The target is the ATP-binding cassette domain-containing protein from Janibacter indicus.

Target sequence: MKDAVVRRGRWRLGPVTWCAQPGVTALVGANGAGKSTFLDLASGRLRPRAGKVTSTGRVAHLPQHVDFPFGVTARDCVEFAAAMTSPSGIDLQSAATQALSSVDLVSASGMVARKLSGGQQRRLAVAQIIVDSPPVIVLDEPFAGLDPLQRDALVDWIVGAGTRASVVVAMHDVEVVEQMADQLLVLADGEIAYAGRVDALSLDGGISTVPEAIRSLMQQPKVAS

Starting minibinder sequence: MYEKLSKVFEDAIREHAKDPKKREIAEKHLKEVKEMTEEEFMKYFNQVVSVNPSIKKLLEAKQ

A model of the two together, with the target as the first chain:
């Protein structure tokens, strides 16, 4: 499923033109490069100053920082999201279990959400936003605070979700891009330094790896003198 | 307390959750939401239901 065409007017970010592709897009840039602003524009949480943002379906957005009410269980959180997004007559308990299973949290479903680890809380928030199978999913720094096993599990989920939706993942750790993403966006100084397939990235000028090429793009001045 | 904004949100959720099962789930969740600050509530609302057009319309109608 594919449903977003993005044209940006000028504010600290842009002008940018981008269309969400099926599969996984890695959005890479240093902290403060405009990744969160880009995602806010793509999800409709922020209106562009100029240009247009359009989408033909719901854009699910995982924010960089997640939180939960005190006293609710993981299951309670996902059932609530299912109740708010699902048509009448849906088995809400089954939908919640399937979403929790997708993020490997069924065993923790009875635990209070605020008692979960930071990585588990982030996966819980993912379960909430995907319970109705959105066509576009935007994840803002979803790997932050995860140990290696938690990260690998989330990467596996992202790859699988990419077969059914357009998934955009904002990050600054370039080492995981090849494992996860088909498409790459590199932001530098509020501009797109690269937009295209990961396998089309040029490895010239003494650059031998994809991570090296991405890091080079992250550090380039955008305006050539 | 942010009673005006929280009340509008609660009313919109209750109007959306007319199915008895949905109502039960919503009421359980809303009981716990009342302990959140307005800032926490708005972040959580944006996290969970911000993209549901039906709820957005209800919130706009309720003010």
């Amino acid at each position: 499923m594919k449903d977003a065409v993005v044209r940006r007017g000028r504010w600290r970010l842009g002008p940018v033109t981008w269309c969400a592709q099926p599969g996984v897009t890695a959005l890479v840039g240093a902290n403060g490069a405009g990744k969160s602003t880009f995602l806010d524009l793509a999800s409709g949480r922020l209106r562009p100053r100029a240009g247009k943002v359009t989408s033909t379906g719901r854009v699910a957005h995982l924010p960089q920082h997640v939180d939960f009410p005190f006293g609710v269980t993981a299951r309670d959180c996902v059932e609530f999201a299912a109740a708010m997004t699902s048509p009448s007559g849906i088995d809400l308990q089954s939908a919640a279990t399937q979403a929790l299973s997708s993020v490997d949290l069924v065993s923790a479903s009875g635990m209070v959400a605020r008692k979960l680890s930071g990585g588990q809380q982030r996966r819980l928030a993912v379960a909430q936003i995907i319970v109705d199978s959105p066509p576009v999913i935007v994840l803002d720094e979803p790997f932050a605070g995860l140990d290696p096993l938690q990260r690998d599990a989330l990467v596996d989920w992202i790859v699988g979700a990419g077969t059914r939706a357009s998934v955009v993942v904002a990050m600054h750790d370039v080492e995981v891009v090849e494992q996860m993403a088909d498409q790459l966006l590199v932001l530098a100084d509020g501009e797109i330094a690269y937009a295209g397939r990961v396998d089309a990235l040029s490895l010239d000028g003494g650059i031998s790896t994809v991570p090296e090429a991405i890091r080079s793009l992250m550090q380039q001045p955008k305006v050539a003198s | 307390m942010y009673e005006k904004l929280s009340k509008v949100f609660e009313d919109a959720i209750r109007e959306h959750a007319k199915d008895p099962k949905k109502r039960e789930i919503a009421e359980k969740h809303l009981k716990e939401v009342k302990e959140m600050t307005e800032e926490e509530f708005m972040k959580y609302f944006n996290q969970v239901v911000s993209v549901n057009p039906s709820i957005k319309k209800l919130l706009e109608a309720k003010q």

All structures and binding effects described here are computed, not measured.

Round 1 makes the binder substitutions Val33Ile, Glu40Arg and Tyr44His. Val33 rests on target Pro69, Glu40 lies near the like-charged target Asp67, and Tyr44 packs against target Phe68 and Pro69 while hydrogen-bonding to Gln128. The variant is predicted to bind less strongly than the starting design. It has no reliable pose, but any relief of charge repulsion seems outweighed by the other changes.

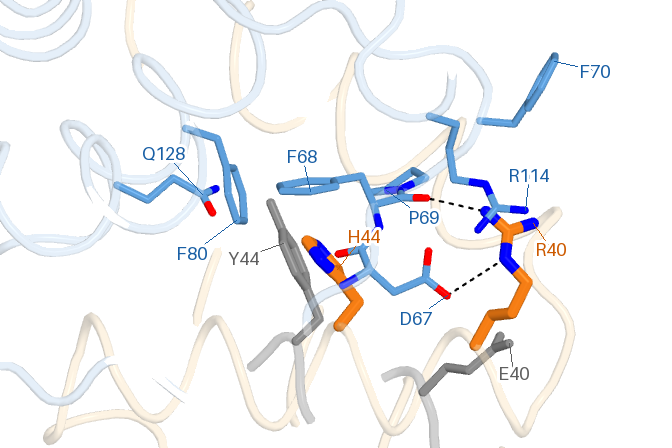
Glu40Arg and Tyr44His, with old side chains gray, new ones orange, and target residues including Asp67, Phe68 and Gln128 blue. Dashes in these pictures mark polar contacts in a single prediction; only those that persist from model to model count as bonds in the text.

Round 2 pairs Glu40Phe with Asn46Arg in helix 3, where Glu40 neighbors target Asp67 and Asn46 grazes target Arg45. The complex shows impaired predicted binding. Its geometry is uncertain, though an arginine beside target Arg45 could introduce a new repulsion.

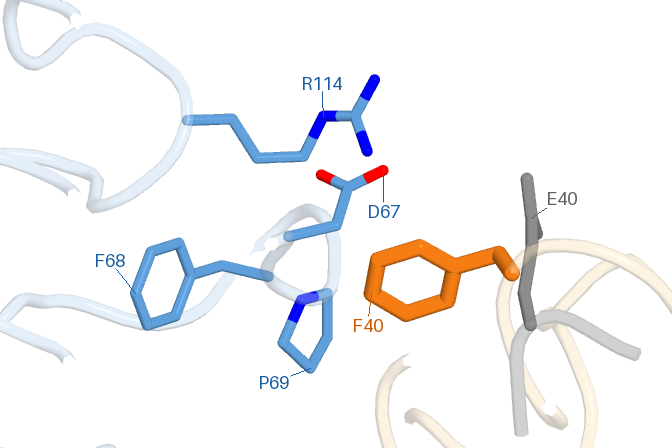
Glu40Phe beside target Asp67, Phe68, Pro69 and Arg114.

Round 3 combines Tyr44Ala, Val51Tyr and Ile55Arg. Tyr44 sits on target Phe68 and Pro69, Val51 brushes target Arg58, and Ile55 leans on target Met84. Modeling suggests that the binder loses affinity. The new contacts cannot be assigned, but removing an aromatic ring and placing a charge near methionine may both cost nonpolar packing.

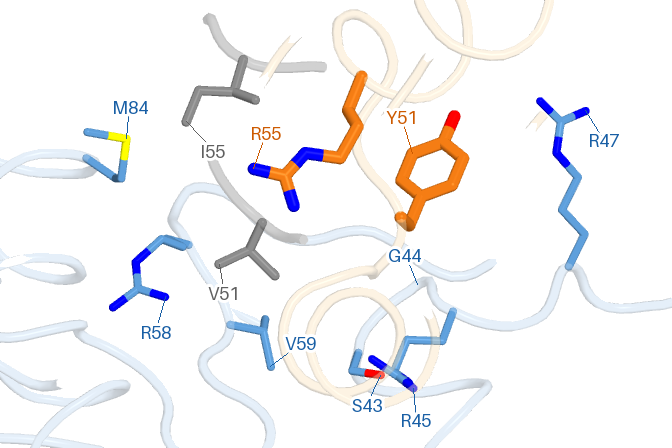
Val51Tyr and Ile55Arg overlaid on the earlier pose, with target Arg45, Arg58 and Met84.

Round 4 introduces Lys22Glu and Lys28Gln in helix 2. Lys22 hydrogen-bonds to the backbone of target Ala83 and Ser86, and Lys28 forms a salt bridge with target Asp76. This binder is predicted to stick far worse than the best design so far, still the starting one. No dependable pose emerges; a more negative helix may be ill suited to target Asp76 and Glu79.

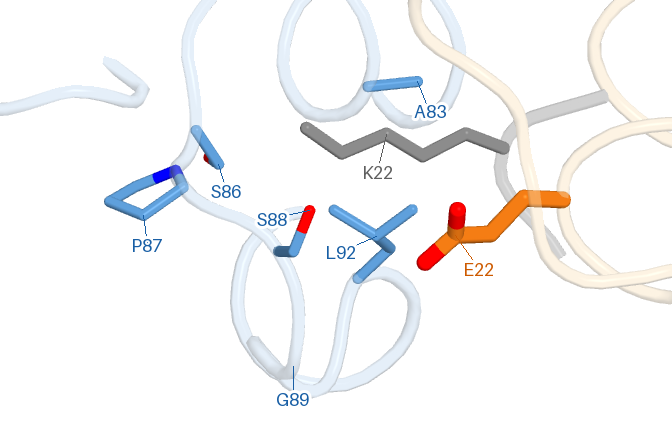
Lys22Glu overlaid on the earlier pose, with target Ala83 and Ser86.

Round 5 tests Asp19Glu and Lys22Met. Binder loop residue Asp19 skims target Ser88 and Gly89, while Lys22 bonds to the target backbone and touches Ala83. The pair rates as about neutral for predicted binding and is not kept. Glu19 hydrogen-bonds to target Ser88 and the Gly89 backbone, while Met22 retains only the packing. The lysine's bonds thus appear either dispensable or offset by the new ones.

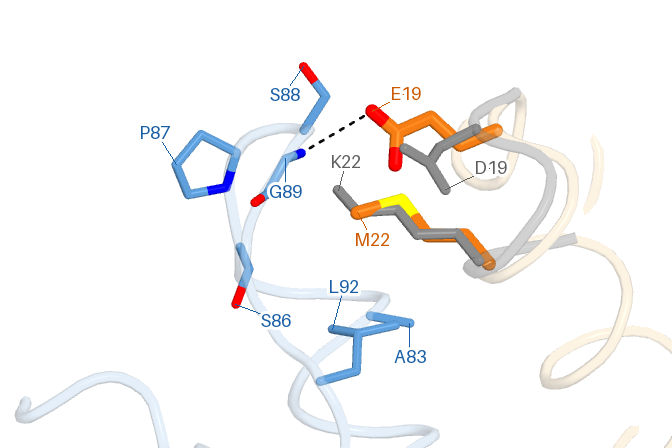
Asp19Glu and Lys22Met near target Ala83, Ser86, Ser88 and Gly89.

Round 6 joins Glu32Asp to Tyr44Ile. Glu32 lies against target Gly71 and Val72, and Tyr44 against Phe68 and Pro69 of the same target loop. The variant is expected to bind much less strongly. Its placement is unresolved, but the shorter side chains may fail to reach that loop.

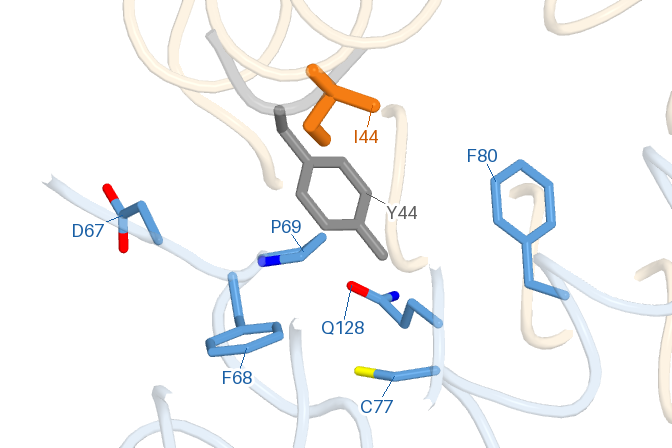
Tyr44Ile overlaid on the earlier pose, with target Phe68, Pro69 and Gln128.

Round 7 makes His29Gln and Tyr44Lys. His29, in helix 2, contacts target Val72, Cys77 and Phe80, and Tyr44 meets target Phe68, Pro69 and Gln128. The complex shows severely impaired predicted binding. There is no trustworthy pose, although flexible polar chains plausibly cover this largely nonpolar surface less well than rings do.

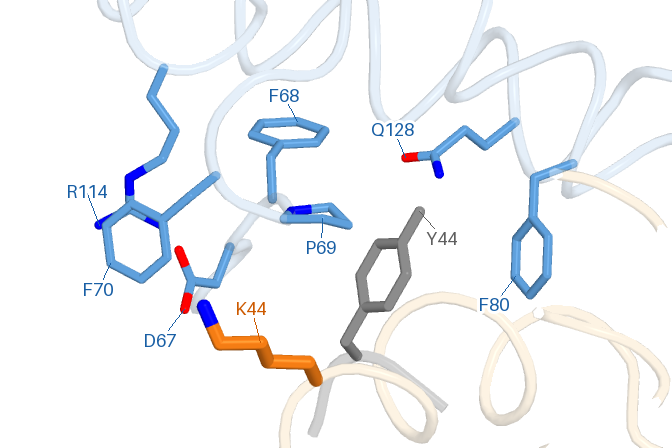
Tyr44Lys near target Phe68, Pro69, Phe80 and Gln128.

Round 8 applies Tyr44Leu and Val48Ala to helix 3, where Tyr44 covers target Phe68 and Pro69 and Val48 touches target Phe80. Modeling suggests a loss of affinity. The contacts are uncertain, but both replacements are nonpolar and smaller, so side-chain volume or the tyrosine's hydrogen bond may matter.

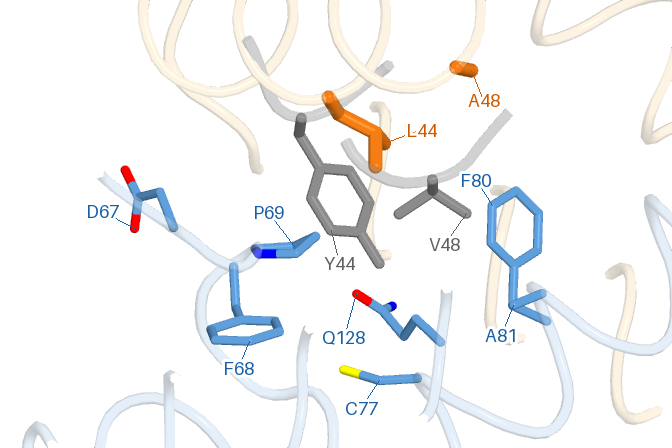
Tyr44Leu and Val48Ala overlaid on the earlier pose, with target Phe68, Pro69 and Phe80.

Round 9 combines His16Asp and Lys22Tyr. His16, in helix 1, rests on target Met84 and bonds to its backbone, as Lys22 does with target Ala83. This binder is expected to stick worse than the best design so far. It cannot be placed reliably, though aspartate would seem a poor partner for methionine or a backbone carbonyl.

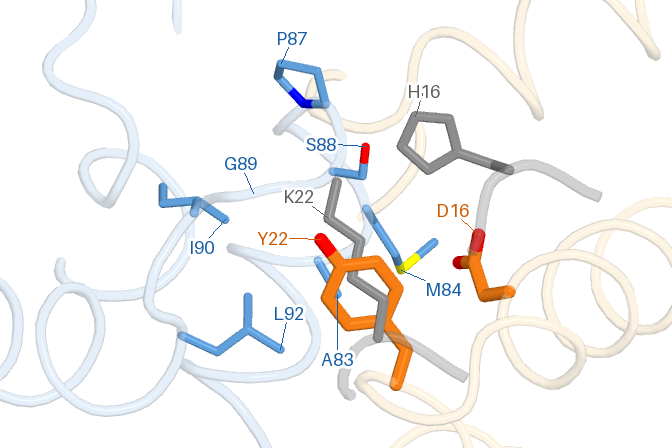
His16Asp and Lys22Tyr near target Ala83, Met84 and Ser88.

Round 10 introduces Lys21Ser and Asn46Ser, replacing residues that only graze target Leu92 and Arg45, respectively. The pair is a predicted winner for binding and is carried forward. Ser21 remains marginal, whereas Ser46 hydrogen-bonds to target Arg45 through both side chain and backbone. These bonds may help, but neither substitution is tested alone and other contacts also move: binder Phe9 reaches target Phe80, while binder His16 loses its bond to target Met84.

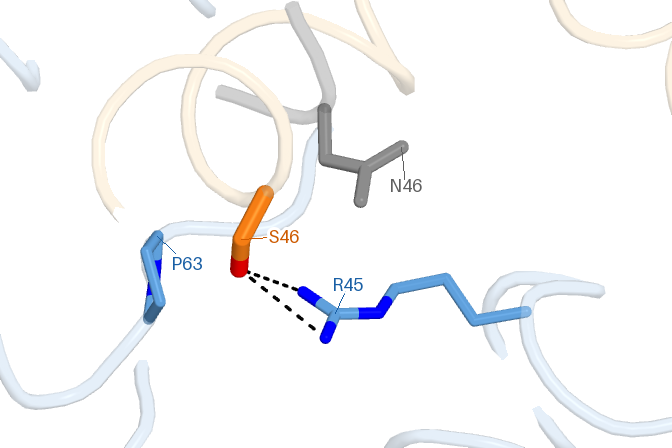
Asn46Ser beside target Arg45 and Pro63.

Round 11 adds Lys28Asn, Tyr44Leu and Val51Tyr to that design. Lys28 pairs with target Asp76, Tyr44 meets target Phe68, Pro69 and Gln128, and Val51 now nestles against target Ala81, Thr85 and Ile129. The variant is predicted to bind far less strongly. Without a credible pose, the lost salt bridge, the missing ring and crowding at position 51 all remain possible causes.

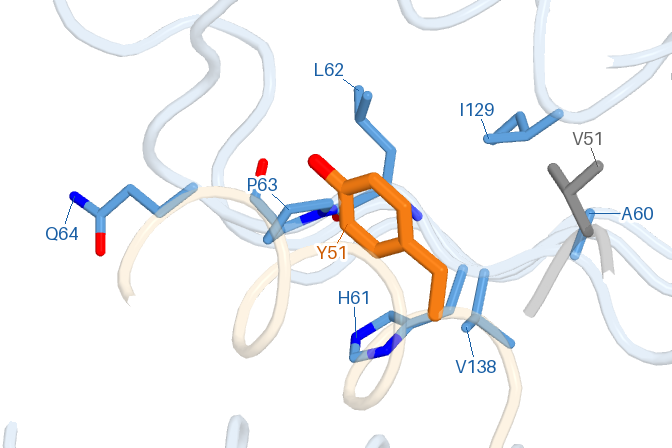
Val51Tyr overlaid on the earlier pose, with target His61, Leu62 and Ile129.

Round 12 tests His29Phe alone, where the histidine faces target Val72, Cys77 and Phe80. The complex shows greatly improved predicted binding, and the substitution is kept. Phe29 preserves those contacts and adds target Asp76. The pose also shifts, so that binder Ser50 forms a backbone-to-backbone hydrogen bond with target His61, binder Val51 and Asn52 engage target Gln128, and binder Glu40 leaves target Asp67 and Arg114. A nonpolar ring likely suits this patch because it can be buried without stripping water from polar nitrogens.

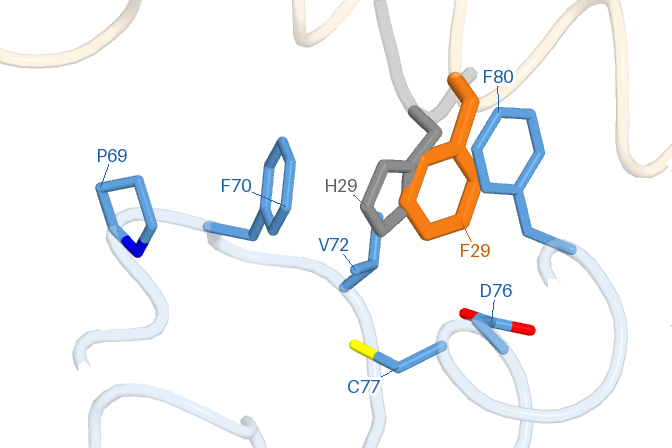
His29Phe among target Val72, Asp76, Cys77 and Phe80.

Round 13 makes Gln47Phe in helix 3. Gln47 lies on target Val66 and Asp67 and hydrogen-bonds to the latter's backbone. Modeling suggests that the binder retains about the same affinity, and the variant is set aside. Phe47 additionally reaches target Pro63, Phe68, Ala125 and Gln128, but the wider packing may only repay the lost hydrogen bond.

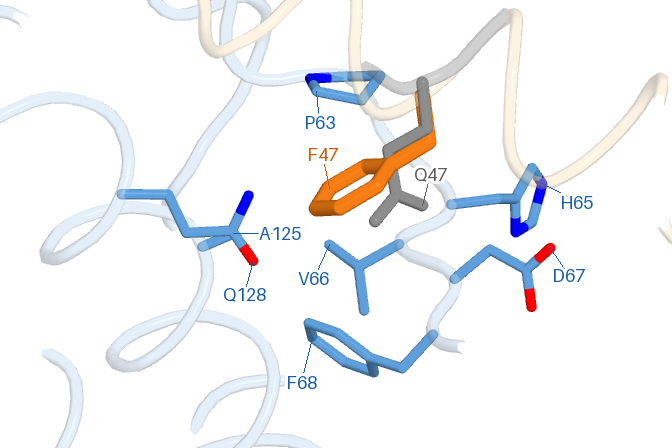
Gln47Phe among target Pro63, Val66, Asp67, Phe68 and Ala125.

Round 14 combines Gln47Phe with Val8Ile and Lys62Arg. Gln47 contacts target Val66 and Asp67, while Val8 in helix 1 and Lys62 in helix 4 have no persistent target partner. This binder is predicted to stick better than the best design so far, and all three substitutions are carried forward. Phe47 packs as in round 13, and Ile8 and Arg62 still make no lasting contact. Binder Asn52 gains a hydrogen bond to target Gln128, but the contacts do not clearly explain why the trio outperforms Gln47Phe alone.

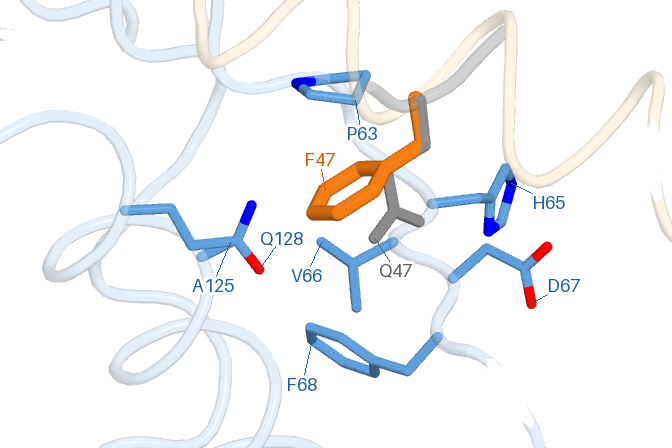
Gln47Phe with target Pro63, Val66, Phe68, Ala125 and Gln128.

Round 15 tests Phe47Lys, replacing the ring that spans target loop residues Pro63, Val66, Asp67 and Phe68 and target helix residues Ala125 and Gln128. The substitution is a heavy loser for predicted binding. Lys47 stays along the loop but gives up target Phe68, Ala125 and Gln128. Since glutamine serves about as well as phenylalanine in round 13, the penalty may come more from a charge in a largely nonpolar site than from losing the ring.

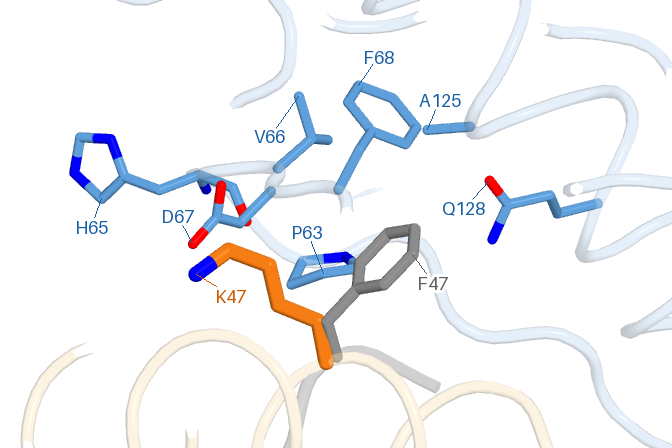
Phe47Lys among target Pro63, His65, Val66, Asp67 and Phe68.

Round 16 makes Leu58Ile in helix 4, where the leucine only brushes target Met84. The variant is expected to bind about as strongly and is not kept. Ile58 is equally peripheral, which likely explains the tolerance.

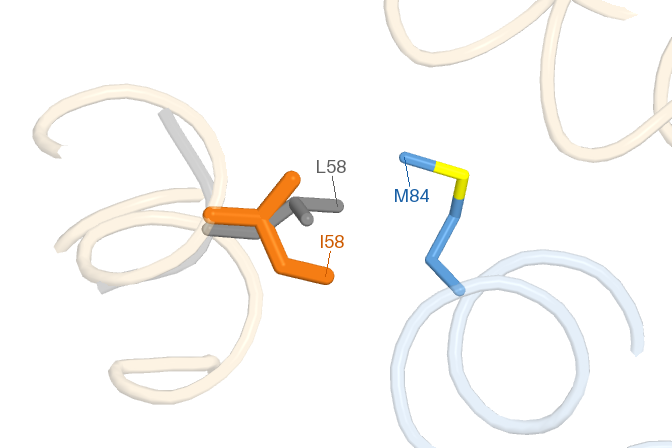
Leu58Ile near target Met84.

Round 17 introduces Ala12Gly, Ile25Val and Pro53Asp. Ala12 skims target Met84, Ile25 rests on target Asp76, Glu79 and Phe80, and Pro53 fits against target Arg58, Val59, Ala60, Asp132 and Pro134. The complex shows impaired predicted binding. Gly12 and Val25 keep the same partners, but Asp53 holds only target Arg58. Lost packing and repulsion from target Asp132 are plausible causes, though glycine may also loosen helix 1.

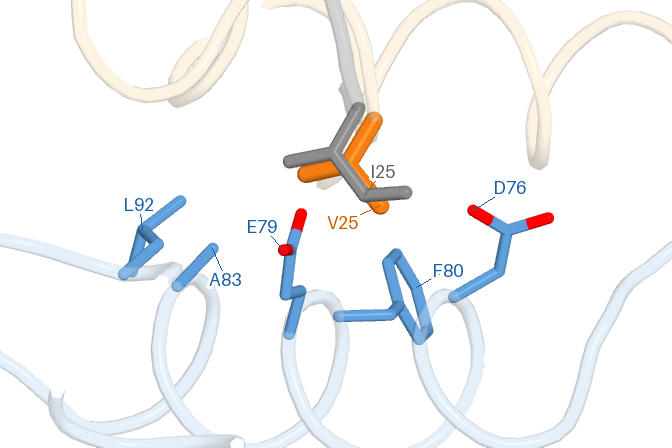
Ile25Val beside target Asp76, Glu79 and Phe80.

Round 18 combines Glu32Lys, Ser50Gly and Pro53Ala. Glu32 bonds to the backbone of target Gly71, Ser50 to the backbone and side chain of target His61, and Pro53 spans the target's Arg58 strand, Asp132 and Pro134. Modeling suggests that the binder loses affinity. Lys32 bonds to the backbone of target Phe70 instead, Gly50 keeps only the main-chain pairing, and Ala53 trades packing on target Asp132 and Pro134 for a backbone bond to Asp132. Any of these changes could contribute.

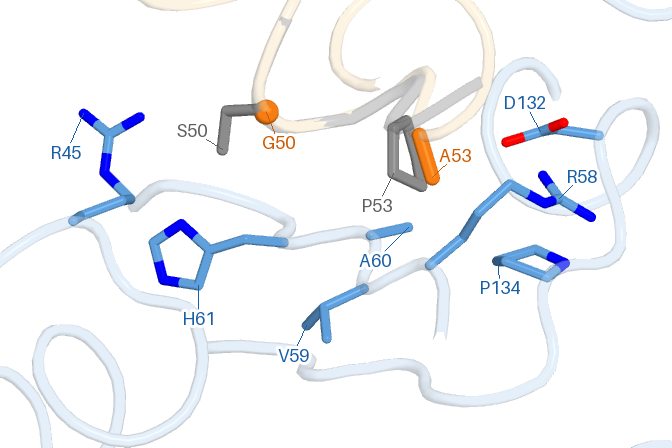
Ser50Gly and Pro53Ala near target Arg58, His61, Asp132 and Pro134.

The best design overall comes from round 14 and carries Val8Ile, Lys21Ser, His29Phe, Asn46Ser, Gln47Phe and Lys62Arg. It is predicted to bind far better than the start, and its interface is modeled with confidence.

Final sequence: MYEKLSKIFEDAIREHAKDPSKREIAEKFLKEVKEMTEEEFMKYFSFVVSVNPSIKKLLEARQ

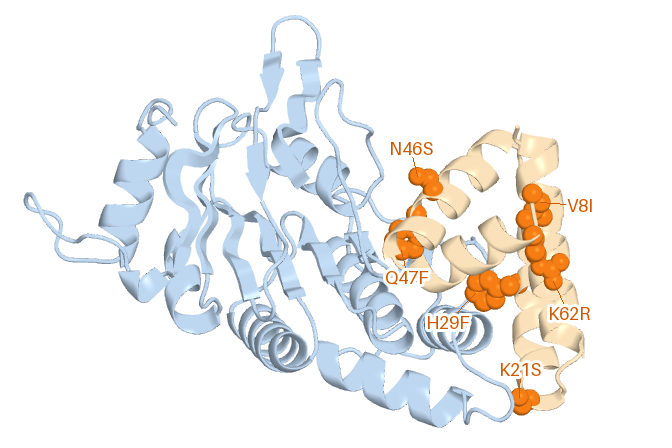
The final complex, with the target pale blue, the binder pale orange and side chains that differ from the start as orange spheres.

The predictions favor a binder that covers the target's nonpolar surface around Phe68, Pro69, Val72, Cys77, Phe80 and Met84. The clearest preference is for phenylalanine at binder position 29, with Phe9, Ile13, Ile25 and Ile55 supplying further packing. Binder position 47 accepts glutamine or phenylalanine, the latter favored in company with Ile8 and Arg62. Tyr44 appears worth keeping, since every variant replacing it fares worse, although each carries other substitutions too.

Around this core, the favored design pairs binder Lys28 with target Asp76, hydrogen-bonds binder Glu32, Ser50 and Asn52 to target Gly71, His61 and Gln128, respectively, and seats binder Pro53 against the target strand. None of these is tested in isolation. The predictions argue against lysine at binder position 47 and, more tentatively, against acidic residues at 16, 22 and 53, tyrosine at 51, and smaller side chains at 44, 48, 50 and 53.